Q: A tryptophan stands out among the valines and lysines at this site on the target, a DUF538 domain-containing protein from Pentapetalae. The binder is a nanobody.

Target: MAKWIFNKLKGKPTKSLRDLLLEYNLPPGLFPQNIITYEFDVSNAKLIVYMSSACEVCFKDSSVMRYATSVKGTLSRGKLTGIDGMKTKVLVWVKVTSSNVESYTSDKLWFTAGVKKSRSKDAYEMPRDAVKVEEF

Starting nanobody: QVQLVESGGGLVQAGGSLRLSCAASGSVSDIFITGWYRQAPGKERELVAAIIYITGKTYYADSVKGRFTISRDNAKNTVYLQMNSLKPEDTAVYYCAAELGTSPGIYWGQGTQVTVSS

How are replacements judged?

A: Each step alters the nanobody and is compared with the template, the best design so far. All structures and binding outcomes here come from computation, and none from measurement. Numbering is sequential along each chain, with no antibody scheme, and that tryptophan is the target's W110.

Q: What does Y59E in CDR2 do?

A: Predicted binding is greatly reduced. Y59 rests against the target's V92, whereas the variant cannot be placed reliably on the target. A charged carboxylate is probably a poor substitute for an aromatic ring beside valine.

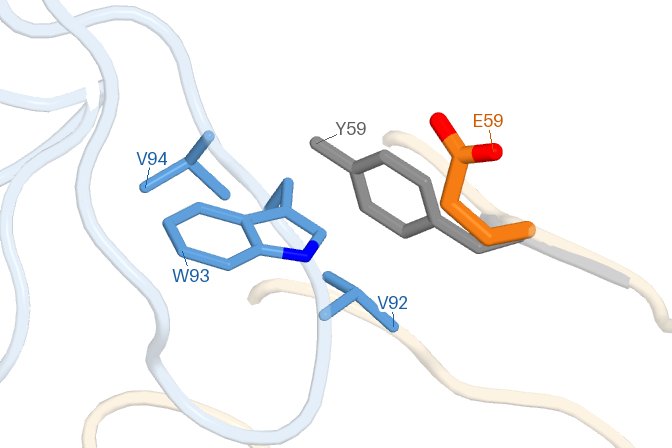
Y59E is overlaid on the earlier pose near target V92, W93 and V94, with the old side chain gray, the new one orange and target residues blue. Here and below, any dashes link polar atoms that lie close in one sampled model; the discussion ignores those that don't recur across predictions.

Q: And G101Y/T102Y in CDR3?

A: The pair is computed to be strongly unfavorable. In the template, G101 hydrogen-bonds to the target's S118, backbone to backbone, and T102 lies against the target's W110. The variant has no dependable bound model. The rings may crowd the loop, but this step cannot separate their effects.

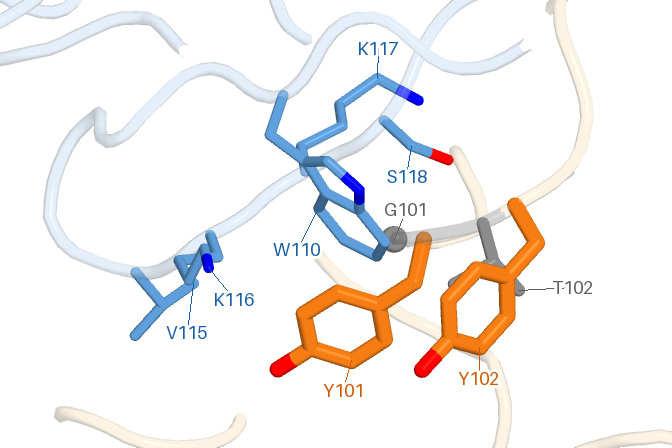
G101Y/T102Y is shown with target W110, V115, K116, K117 and S118.

Q: How does I106Y, further along CDR3, fare?

A: Computed binding goes down sharply. I106 makes a nonpolar contact with L91 in a target loop, and with tyrosine the binding geometry is uncertain. A longer, flat side chain may not fit where the branched one does.

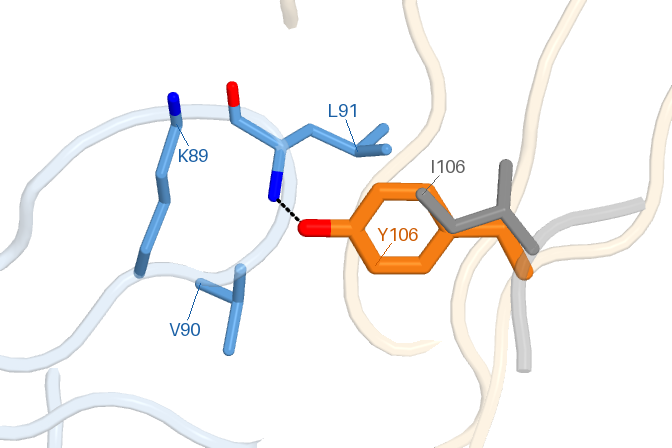
I106Y is shown with target K89, V90 and L91.

Q: What about G35P in CDR1?

A: This is expected to be a much weaker binder. G35 only grazes the target's L91, and no convincing complex emerges with proline. Proline restricts the backbone and removes its amide hydrogen, so it may disturb the nanobody's own fold.

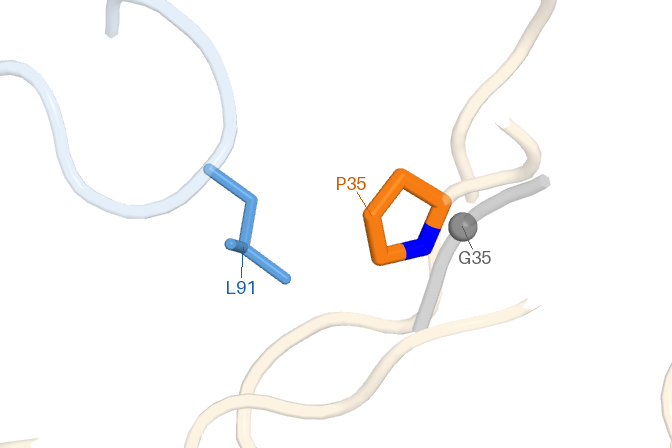
G35P is shown with target L91.

Q: What happens with T102Y alone?

A: Predicted binding is again greatly reduced. T102 touches the target's W110, while the tyrosine variant finds no reliable placement, perhaps because the ring is too bulky. This replacement could account for the earlier pair's result, which leaves the effect of G101Y unknown.

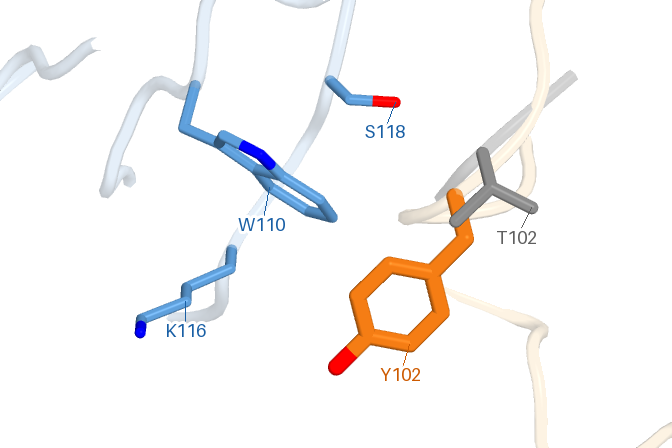
T102Y is shown with target W110, K116 and S118.

Q: What does T34V in CDR1 do?

A: It is computed to be favorable, and V34 enters the template. Both residues only brush the target's L91, so the contacts do not explain the gain. Exchanging a hydroxyl for a methyl keeps the branched shape and might improve packing within the nanobody.

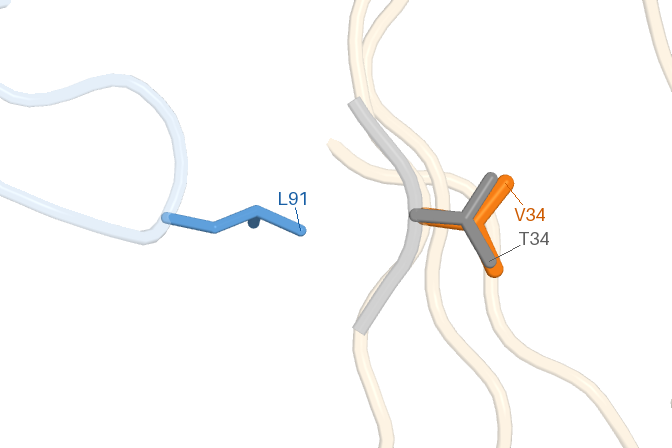
T34V is shown with target L91.

Q: And F32Y/G101I, spanning CDR1 and CDR3?

A: Computed binding goes up, and both are carried forward. Y32 keeps the contacts of F32 with target V90, V115 and K117, loses K116, and hydrogen-bonds to the backbone of target A113. I101 retains the backbone pairing with target S118, adds further hydrogen bonding to it, and takes over from T102 against W110. Isoleucine plausibly suits that broad indole surface, though neither replacement can be credited separately.

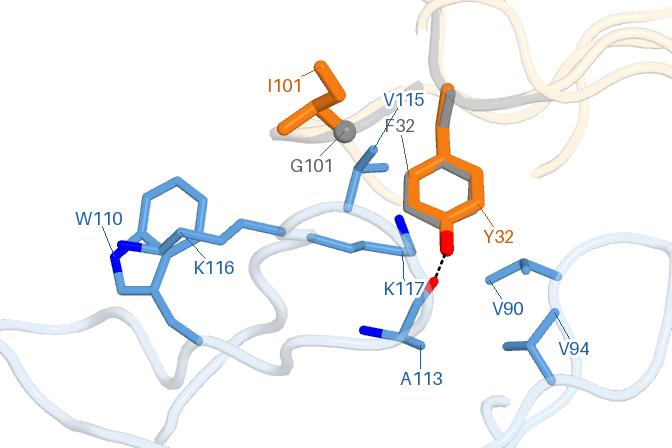
F32Y/G101I is shown with target V90, W110, A113, V115, K116 and K117.

Q: How does E99Q in CDR3 turn out?

A: Predicted binding is reduced, so E99 stays. Glutamate lies against target V90 and K117 and forms a salt bridge with that lysine. Q99 touches target L91 instead. Since the two side chains are similar in size, the missing charge is the likely cause.

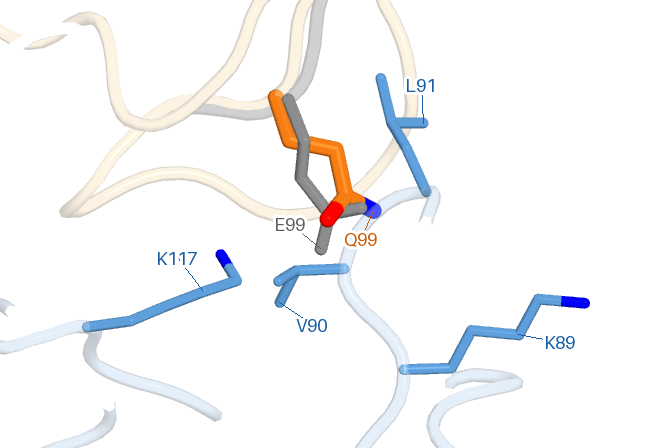
E99Q is shown with target K89, V90, L91 and K117.

Q: What about Y59I in CDR2?

A: It is computed to be highly unfavorable. The template's Y59 meets target V92, but the isoleucine variant has no trustworthy bound arrangement. Taken with Y59E, this suggests that being nonpolar is not enough, and that tyrosine's reach or flat ring matters.

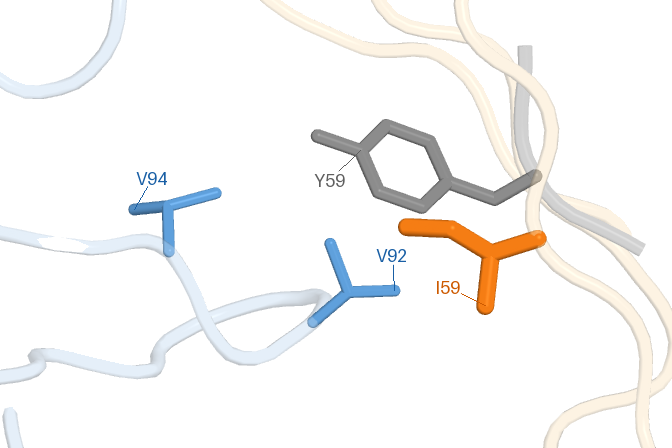
Y59I is shown with target V92 and V94.

Q: What follows from Y32L in CDR1?

A: Predicted binding is improved, and L32 joins the template. Leucine keeps the contacts with target V90, V115 and K117 but gives up the hydrogen bond to A113. Elsewhere, the nanobody's S103 gains a backbone hydrogen bond to K117. A smaller aliphatic side chain may fit better between the valines and the lysine's hydrocarbon stem.

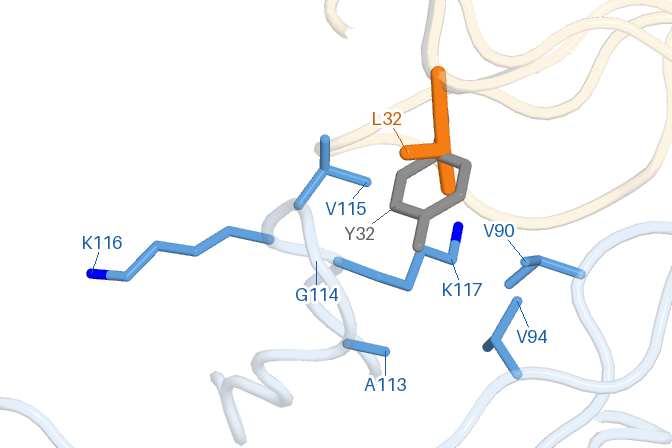
Y32L is shown with target V90, A113, V115, K117 and their neighbors.

Q: And I54V/Y59D, both in CDR2?

A: Computed binding goes down steeply. I54 sits against target V115 and Y59 against target V92, whereas the shorter V54 and D59 hardly reach those partners. Lost nonpolar contact is a likely reason. That agrees with the other replacements of Y59, although I54V may contribute too.

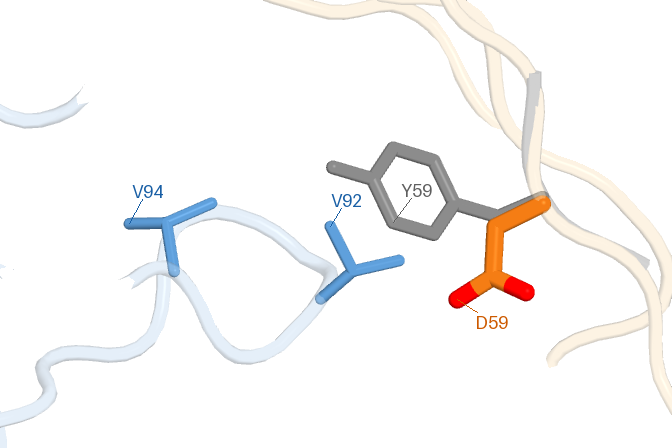
Y59D is shown with target V92 and V94.

Q: What does E99I/S103K in CDR3 give?

A: The variant is expected to be a far weaker binder. In the template, both positions engage target K117, E99 by a salt bridge and S103 through its backbone. The new contacts cannot be assigned with confidence. Removing a negative charge while adding a positive one near lysine may cause repulsion.

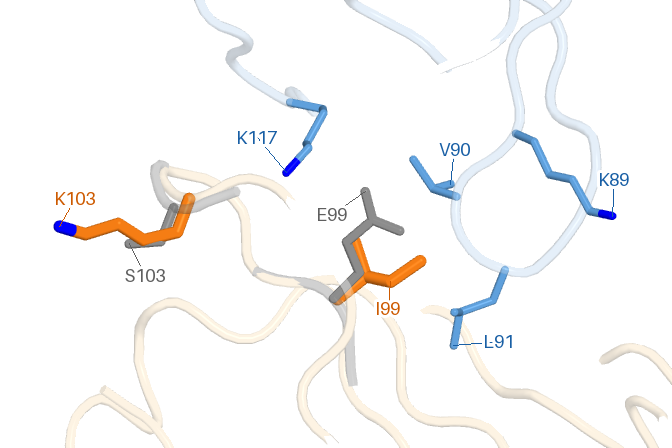
E99I/S103K is overlaid on the earlier pose near target K89, V90, L91 and K117.

Q: How about I54R/L100A, in CDR2 and CDR3?

A: Predicted binding is essentially unchanged, and the template stays. R54 only skims target G114 and V115, where I54 rests firmly on V115. A100 preserves the backbone hydrogen bond from L100 to target K117, and the nanobody's E99 gains contact with target L91. Both positions may be tolerant, or opposing effects may cancel.

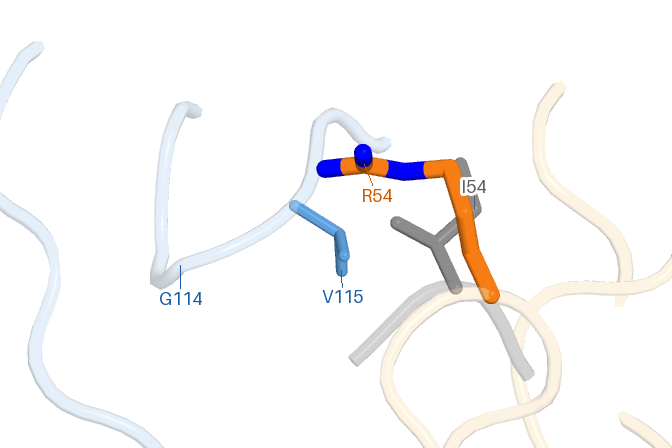
I54R is shown with target G114 and V115.

Q: What happens with E99D/I101R in CDR3?

A: The pair is computed to be unfavorable. D99 still forms the salt bridge to target K117, but its packing moves from V90 and K117 to L91. R101 keeps the hydrogen bonding to target S118 while losing isoleucine's contact with W110. Either change could be responsible, and together they suggest that packing matters alongside the polar bonds.

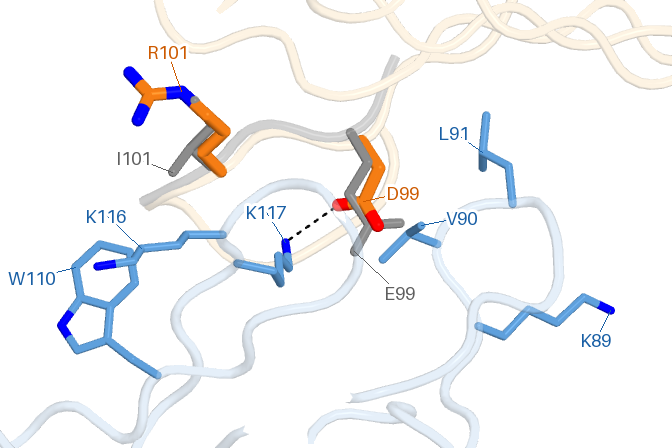
E99D/I101R is shown with target V90, L91, W110, K117 and their neighbors.

Q: And L100Q in the same loop?

A: Computed binding stays about level, so the template keeps L100. Glutamine makes the same backbone hydrogen bond to target K117, which presumably explains why the side chain can vary. The nanobody's I54 loses its contact with target V115 at no evident cost.

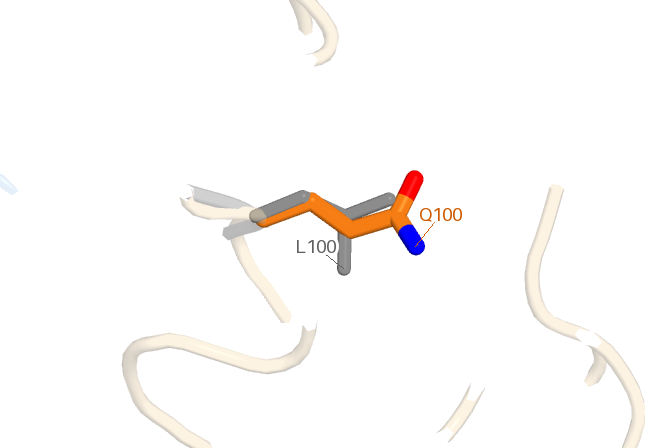
L100Q is shown with no target residue near enough to draw.

Q: What does A50G/L100N, in CDR2 and CDR3, do?

A: Predicted binding is greatly reduced. A50 lightly touches target V92, while G50 has no consistent partner. N100 retains the backbone bond to target K117, but the nanobody shifts and I101 loses part of its hydrogen bonding to target S118. Glycine may loosen CDR2, or asparagine may reshape CDR3; the effects are not separated.

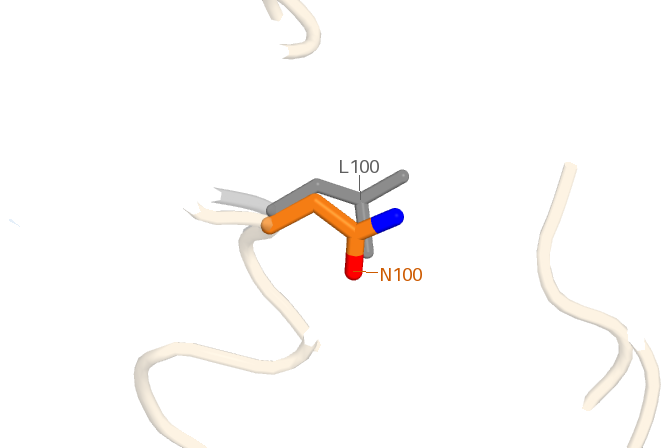
L100N is shown with no target residue within drawing range.

Q: How does G35F in CDR1 fare?

A: It is computed to be strongly unfavorable. G35 makes only marginal contact with target L91, and the phenylalanine variant cannot be positioned reliably. Together with G35P, this suggests that the position has little spare room or needs glycine's backbone freedom.

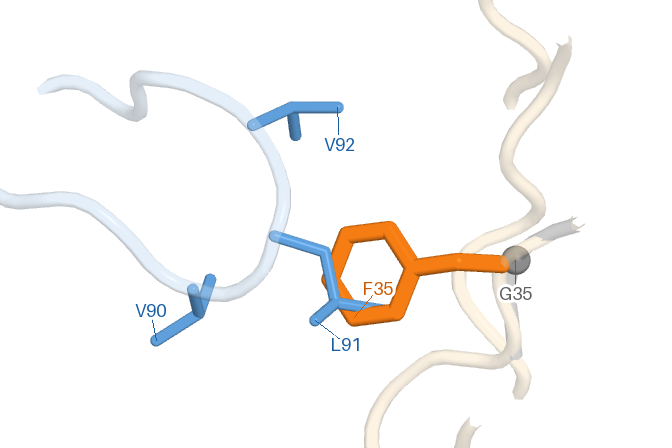
G35F is overlaid on the earlier pose near target V90, L91 and V92.

Q: Which design comes out best overall?

A: The one carrying F32L/T34V/G101I. It is expected to be a much stronger binder than the starting nanobody, and its interface is predicted with confidence.

Final nanobody: QVQLVESGGGLVQAGGSLRLSCAASGSVSDILIVGWYRQAPGKERELVAAIIYITGKTYYADSVKGRFTISRDNAKNTVYLQMNSLKPEDTAVYYCAAELITSPGIYWGQGTQVTVSS

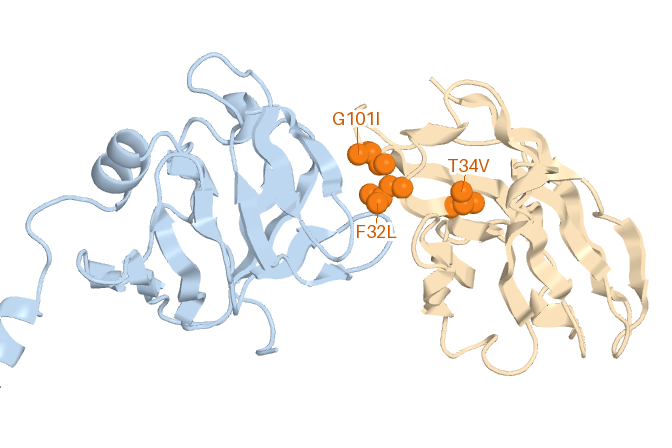
The final complex is shown with the target pale blue, the nanobody pale orange and the side chains of F32L/T34V/G101I as orange spheres.

Q: What does this target want from a binder?

A: The predictions favor nonpolar cover for the target's V90, L91 and V92 loop and for V115. The nanobody supplies L32 against V90, V115 and K117, with I33, Y37 and I106 around L91 and Y59 on V92. Leucine is preferred to tyrosine at position 32, valine to threonine at 34, and tyrosine to every alternative tried at 59. The nanobody's I52 and I54 also meet V115, though position 54 appears less demanding.

In CDR3, the predictions favor glutamate at 99 for both charge and packing against target K117, with backbone hydrogen bonds from positions 100 and 103 to K117 and from 101 to S118. Isoleucine at 101 covers target W110, although its benefit is never isolated, and position 100 accepts glutamine as well as leucine. They argue against removing the charge at 99, shortening Y59, placing tyrosine at 102 or 106, and putting proline or a bulky ring in place of G35.